# An antibody Fv against an Xre/MbcA/ParS-like antitoxin domain

## The starting interface

The starting design is a 229-residue antibody Fv, modelled against a largely helical surface of an antitoxin Xre/MbcA/ParS-like toxin-binding domain-containing protein from Rhodanobacteraceae. The target sequence may represent one domain of that protein.

Target: MAVGIMRRIANLAHGIEPNRQAVWEWIHNTPIEEFDGRTALELVFDGQGERVVSLLEDILARREG

Starting design: VH: EVQLVESGAEVKKPGSSVKVSCKASGYTFSSYLMHWVRQAPGQGLEWMGGIFPSNGTAYYAQKFQGRVTITADESTSTAYMELSSLRSEDTAVYYCARLPLRGSILPSVWGQGTTVTVSS VL: QSALTQPASVSGSLGQSVTISCTGTSSGFGHVFSVSWYQQHPGKAPNLMIYESNRSSGVSNRFSGSKSGNTASLTISGLQAEDEADYYCSSFTEDEFLVFGGGTKLTVL

This is the structural model for those sequences.
Amino acid sequence: MAVGIMRRIANLAHGIEPNRQAVWEWIHNTPIEEFDGRTALELVFDGQGERVVSLLEDILARREG
Amino acid sequence: EVQLVESGAEVKKPGSSVKVSCKASGYTFSSYLMHWVRQAPGQGLEWMGGIFPSNGTAYYAQKFQGRVTITADESTSTAYMELSSLRSEDTAVYYCARLPLRGSILPSVWGQGTTVTVSS
Amino acid sequence: QSALTQPASVSGSLGQSVTISCTGTSSGFGHVFSVSWYQQHPGKAPNLMIYESNRSSGVSNRFSGSKSGNTASLTISGLQAEDEADYYCSSFTEDEFLVFGGGTKLTVL
């Protein structure tokens, strides 16, 4: 099933944070150290949303492993 | 002068594909997201997807994922949208557009629209 | 059905004010973020009027945008005949990079 970039990021982040409103606040407002303080939203609007997906996938993989 | 010029009108049969081009001039093509928006007769605007020409990243609306491919050629400042497996409900005017990015108040720029008619 | 709900039509008299609403209907959140407004006259491409609260270059100060909760509003004051057009909101949502509302036809009486 194909999903858009915003939904992919939100779904992955929800696997880390169960509160969906907190996920959306994180997407909009939280600087990401690995991306020099840019938010997830800023990365998406710069065409780099896949980098956010990769970061979240790595976090989830480490938690499972 | 900023300008987007689209390819000409198309008449297509169901099950075929269409590829619309959009040539940009008057601005740095690679610096801005290029969107594709369609409008069926008498209906509203529908976002299909867009591309960042500088890195080739394309985002697609869920409705069109798997049927639409959006590409860009920086050397000719041209974006392309290809829609496959056409149906009668794909009859619409297809626009390319430079729309504002977050934090920008630049005017929108739209192509003249490409009419695609899908009929048997 | 769009994730952004607009009234199908609104009307106002010359010189008066009208407000067009855009409400987020996304599953689970009901929020709208970074709302923009486009005007479209018959037979023409849309034109950006408002990005969030900011008017696009060259747009009359009769047009203003605001947001409260999950509803964004376009207000047009001093209505003129040329304001008769279709108006679309757009936003990004939890599901889509970009989505348009269904559109509102403004009739100037």

All structures and effects on binding are computational predictions, not measurements. Binder residues carry the prefix H: (heavy chain) or L: (light chain), target residues have none, and numbering is sequential along each chain.

In CDR-H2, H:F52, H:T57 and H:Y59 cover the target's V44–G47 stretch, where a helix runs into a loop. In CDR-L1, L:F29 and L:F33 lie against W24. CDR-L3 spans both regions: L:F92 and L:F97 meet F45, L:E94 touches W24 and pairs with the R7 backbone, and L:D95 forms a salt bridge with R7. Each round modifies the incumbent, the best design so far, and is compared with it.

## CDR-L1 and neighbouring loops

Round 1 introduces H:L33F + L:H31Y + L:F33M, and the predicted outcome for binding is an improvement. L:Y31 packs against Q21 and forms a backbone hydrogen bond with it, whereas the histidine has no stable contact. L:M33 retains W24 and H28 and adds E25, while the unchanged L:F29 gains A10, H14 and V23. Heavy-chain position 33 has no persistent partner before or after. A flexible methionine may help the loop settle around W24, but no substitution is tested alone. All three carry forward.

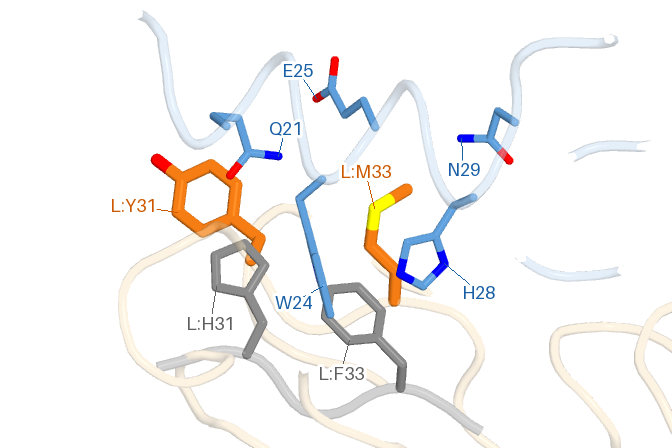
L:F33M and L:H31Y beside Q21, W24, E25 and H28, with old side chains gray, new ones orange and target residues blue. Dashes in these pictures mark polar contacts in a single prediction; only those that persist from model to model count as bonds in the text.

Round 2 tests L:F29V + L:G30V + L:M33P, and the prediction is a loss of affinity. The variant has no reliable placement, so its contacts are unknown. Valine probably cannot match the reach of L:F29 across A10, H14, R20, V23 and W24, and replacing glycine while adding proline may strain the loop.

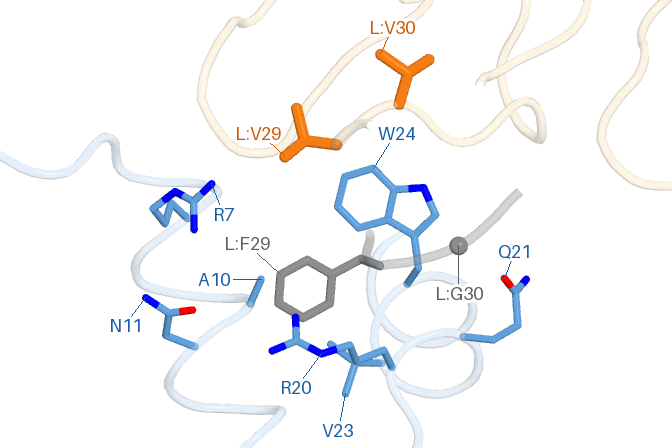
L:F29V and L:G30V near A10, R20, Q21 and W24, with the variant overlaid on the earlier design's pose.

With H:L101V + L:G30A + L:D95P installed in round 3, the Fv is expected to be a far inferior binder. Its position on the target is uncertain. In the incumbent, H:L101 rests on F45, L:G30 grazes Q21 and W24, and L:D95 pairs with R7. Shortening the leucine, removing the charge or restricting the backbone could each contribute.

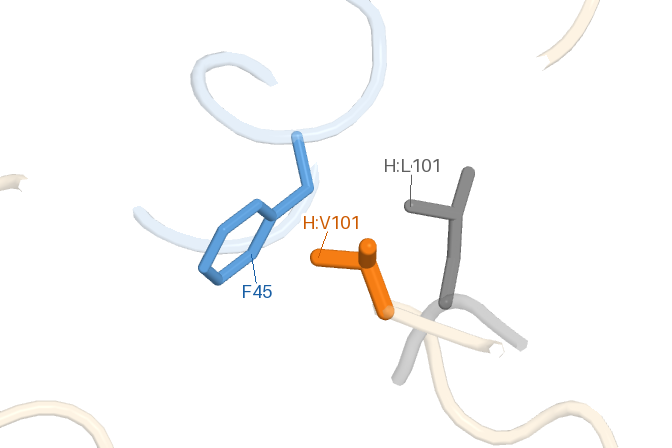
H:L101V beside F45, with the variant overlaid on the earlier design's pose.

The round 4 variant, L:M33F + L:S34L, is predicted to bind much worse. No dependable complex emerges. Phenylalanine returns beside W24, E25 and H28, while leucine removes the hydroxyl of L:S34, a residue that hydrogen-bonds to H28. Adjacent bulky side chains may crowd this helix face.

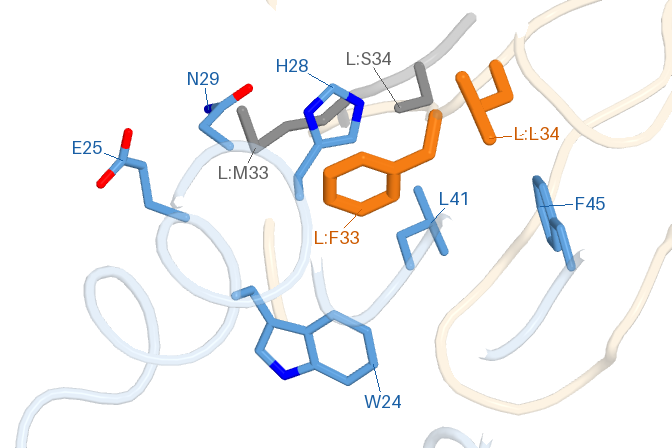
L:M33F and L:S34L with W24, E25, H28 and N29.

## CDR-L3 and the surrounding contacts

Round 5 makes the single substitution L:F92P, and the computed outcome is a steep decline in binding. The incumbent's phenylalanine sits against L41 and F45; the variant cannot be placed with confidence. Proline offers much less nonpolar surface to this patch and may also distort CDR-L3.

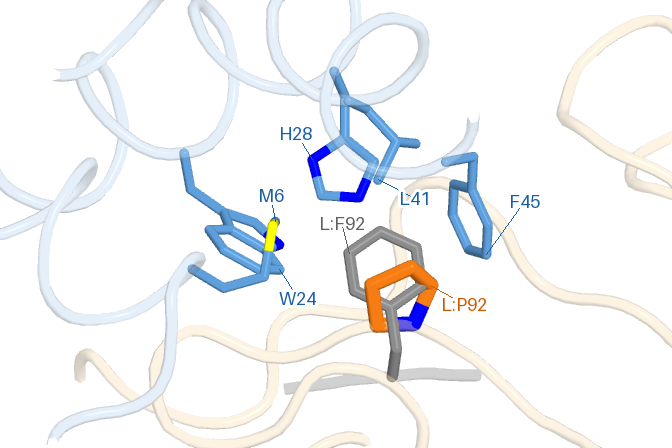
L:F92P among M6, W24, H28, L41 and F45.

For L:S26Y + L:F29Y + L:T93F in round 6, the prediction is a large loss of affinity. The bound arrangement is unresolved. Beforehand, L:S26 has no lasting contact and L:T93 only brushes M6 and W24. Rings may not fit at these positions, or the added hydroxyl may suit the partly nonpolar surroundings of L:F29 poorly.

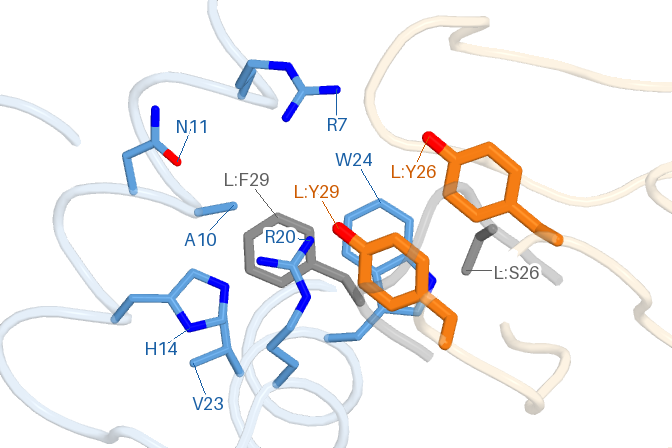
L:F29Y and L:S26Y with A10, H14, R20, V23 and W24.

Carrying H:Y59W + H:R102I + L:S34F, the round 7 design is modelled as a far weaker binder. It finds no convincing pose. In the incumbent, H:Y59 touches I5, H:R102 hydrogen-bonds to N29 and the H28 backbone, and L:S34 also bonds to H28. Isoleucine and phenylalanine side chains cannot supply such bonds, which offers one explanation; the bulk of tryptophan offers another.

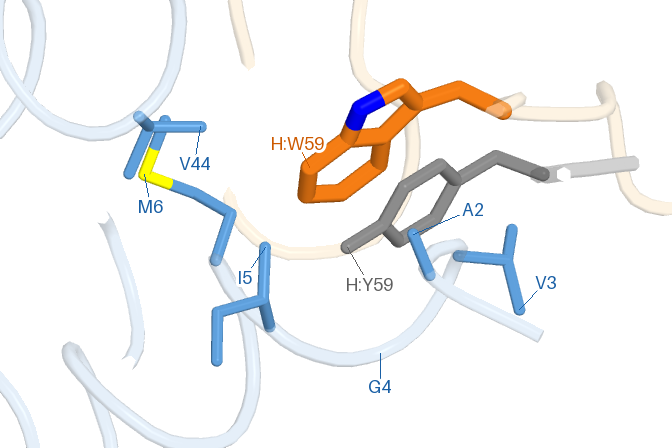
H:Y59W near A2, I5, M6 and V44.

## The D46–G47 edge and the light-chain loops

The H:F52Y + L:Y31F + L:M33F variant of round 8 is predicted to bind worse. H:Y52 keeps D46 and G47, and L:F31 still touches Q21 but loses the backbone hydrogen bond. L:F33 adds Q21, and H:R102 gains G37 and E42, yet L:F29 releases A10, H14 and R20. A less favorable seating of CDR-L1 may outweigh the additions.

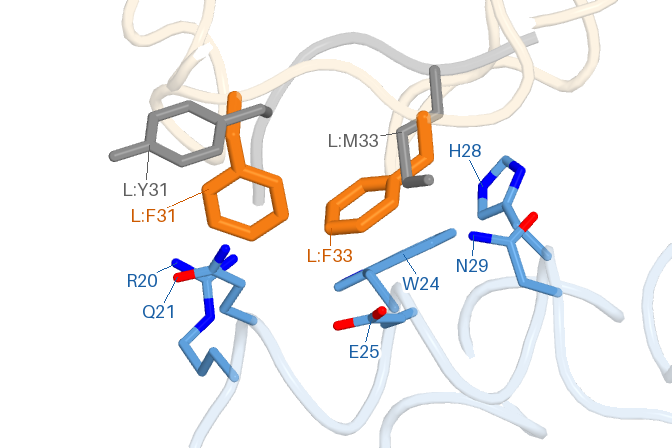
L:M33F and L:Y31F beside Q21, W24, E25 and H28.

Round 9 applies H:F52Y + L:T93D, and modelled binding improves. H:Y52 keeps D46 but leaves G47, and L:D93 skims M6 and W24 just as threonine does. Elsewhere, H:Y59 gains V44 and L:F97 gains M6, while L:Y31 stops packing against Q21. The substituted residues' contacts do not explain the gain, which may reflect a shift toward the hydrophobic patch. Both substitutions enter the incumbent.

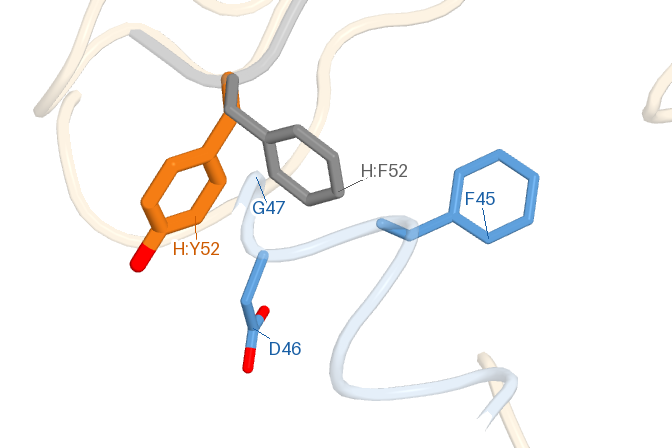
H:F52Y beside F45, D46 and G47, with the old binder overlaid on the new pose.

Round 10 tests H:Y52H + H:T57Y + L:F29L, with a large predicted loss of affinity. H:H52 touches F45 as well as D46, and H:Y57 retains G47. L:L29 lightly meets R20 and W24, replacing this incumbent's marginal contact with Q21. L:F97 loses I5, but these modest differences do not account for so large a drop.

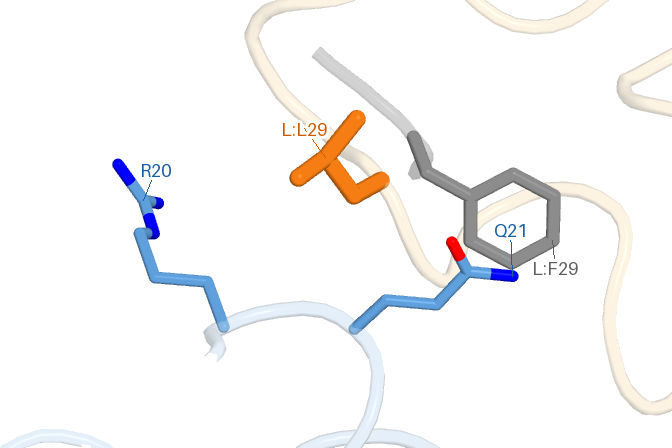
L:F29L near R20 and Q21.

With H:F33W + L:F29L + L:D95Q in round 11, the Fv is expected to be a much poorer binder. H:W33 keeps the F45 packing that H:F33 has by now acquired, bonds to the F45 backbone and reaches G47. L:L29 lies against Q21 and W24, and further heavy-chain hydrogen bonds appear. However, L:Q95 exchanges the R7 salt bridge for hydrogen bonds. The H:R102 salt bridge and H:L101 packing at E42 also disappear, and L:M33 loses E25. The new hydrogen bonds may be poor compensation for the lost charge pairs.

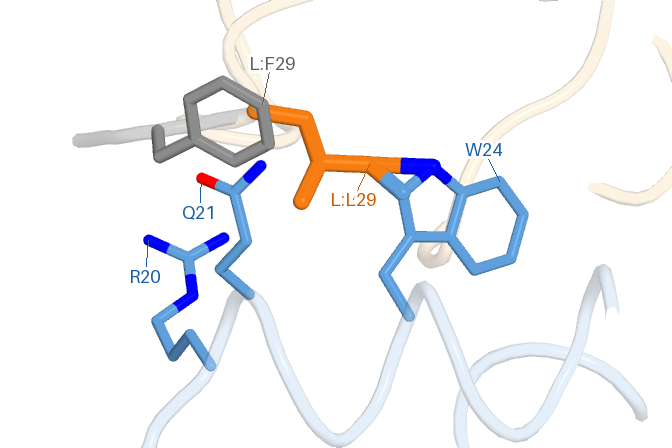
L:F29L with R20, Q21 and W24.

## The charged sites at R7 and E42

The L:E94N variant of round 12 is predicted to bind far worse. The incumbent's glutamate lies against M6, R7 and W24, holding R7 through both a salt bridge and a backbone hydrogen bond. The variant yields no trustworthy pose. Asparagine is shorter and neutral, suggesting that reach, charge or both matter here.

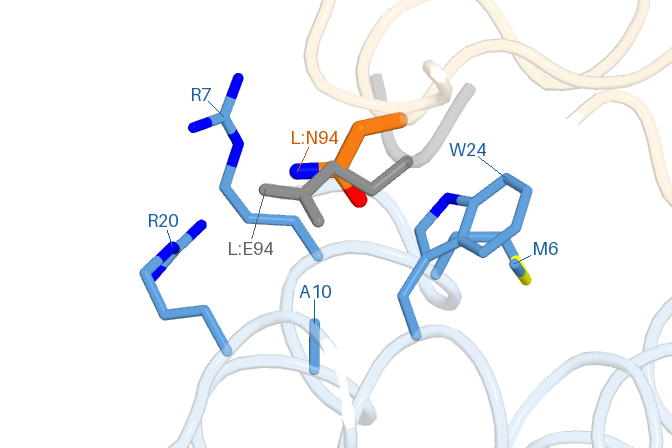
L:E94N beside M6, R7 and W24.

Round 13 introduces H:G103R, and the computed outcome is improved binding. The glycine has no regular partner, and the arginine only just reaches E42. H:R102 loses its salt bridge to E42, while L:Y31 regains Q21 packing and forms a backbone hydrogen bond to W24. Extra positive charge near the acidic E42 and D46 may help, although the direct contact is too slight to establish this. The substitution is kept.

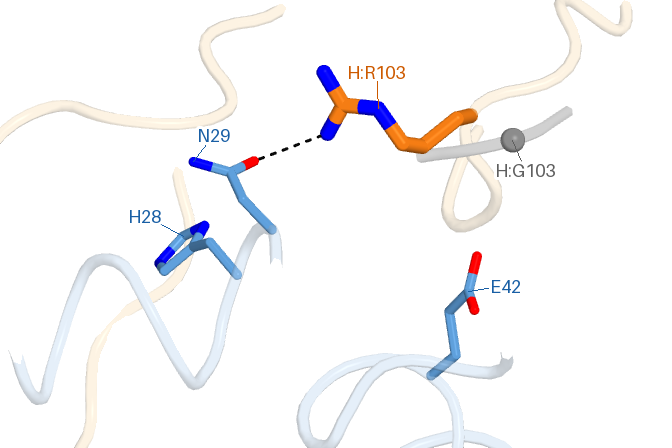
H:G103R with H28, N29 and E42.

## The hydrophobic patch at V44 and F45

For L:F92R in round 14, the predicted outcome is a large loss of affinity. Arginine preserves contact with H28 and L41 but loses F45. H:H35 also leaves F45, H:T57 leaves G47, and H:N55 loses its bond to the D46 backbone. Together with the proline result, this suggests that the site needs a large nonpolar side chain.

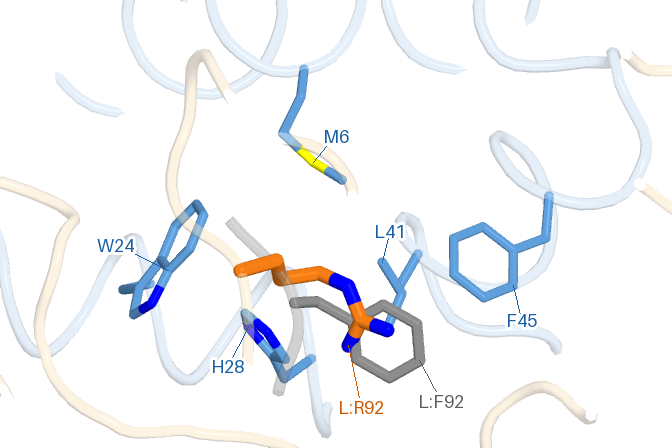
L:F92R among M6, W24, H28, L41 and F45.

With H:Y59S installed in round 15, the design is predicted to be a far inferior binder. Tyrosine covers I5 and V44 and hydrogen-bonds to the V44 backbone. Serine maintains no target contact, and H:H35 loses F45. The ring probably both provides packing and carries the hydroxyl within bonding distance.

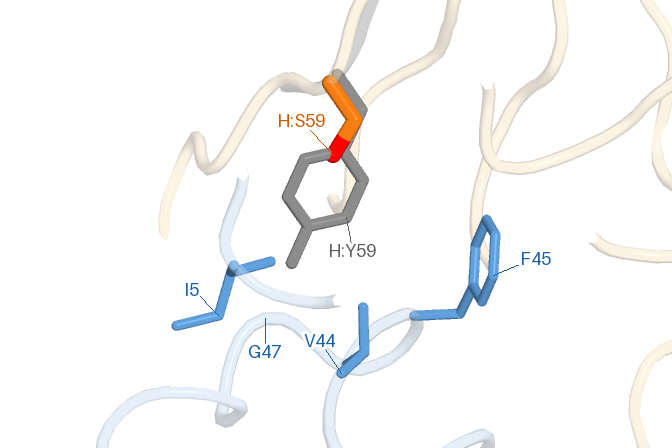
H:Y59S near I5, V44, F45 and G47.

## The resulting interface

The best design is the round 13 incumbent, which is predicted to bind far better than the start and has a confidently modelled interface. It carries H:L33F + H:F52Y + H:G103R + L:H31Y + L:F33M + L:T93D.

Final design: VH: EVQLVESGAEVKKPGSSVKVSCKASGYTFSSYFMHWVRQAPGQGLEWMGGIYPSNGTAYYAQKFQGRVTITADESTSTAYMELSSLRSEDTAVYYCARLPLRRSILPSVWGQGTTVTVSS VL: QSALTQPASVSGSLGQSVTISCTGTSSGFGYVMSVSWYQQHPGKAPNLMIYESNRSSGVSNRFSGSKSGNTASLTISGLQAEDEADYYCSSFDEDEFLVFGGGTKLTVL

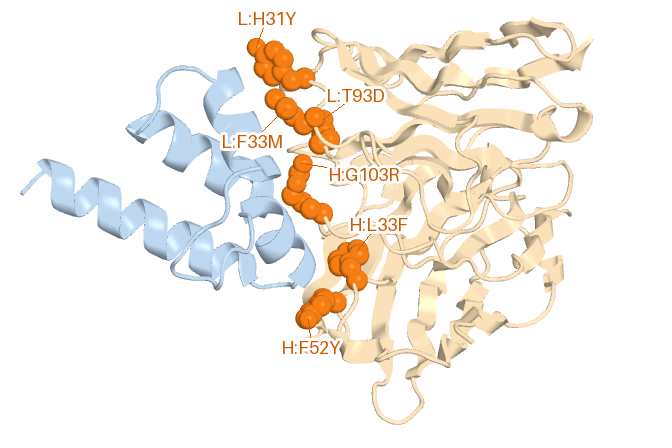
The final complex, with the target pale blue, the binder pale orange and side chains that differ from the start as orange spheres.

## What the target favors

The predictions favor nonpolar coverage of I5, M6, L41, V44 and F45. Single substitutions support phenylalanine at L:92 and tyrosine at H:59, while H:F33, H:H35, H:L101 and L:F97 complete the packing around F45.

They also favor complementary charge beside this patch: acidic L:E94 and L:D95 at R7, and basic H:R102 and H:R103 near E42 and D46. Of these, only L:E94 and H:R103 are tested in isolation. Along the W24 helix, the preferred combination is aromatic L:F29 and L:Y31, flexible L:M33, and small L:G30 and L:S34, although this rests on grouped substitutions.

The changes to avoid, by these predictions, are shortening H:Y59, placing proline or arginine at L:92, and neutralizing the partners of R7. With less certainty, they also include stiffening CDR-L1 and putting a bulky hydrophobic side chain at L:34.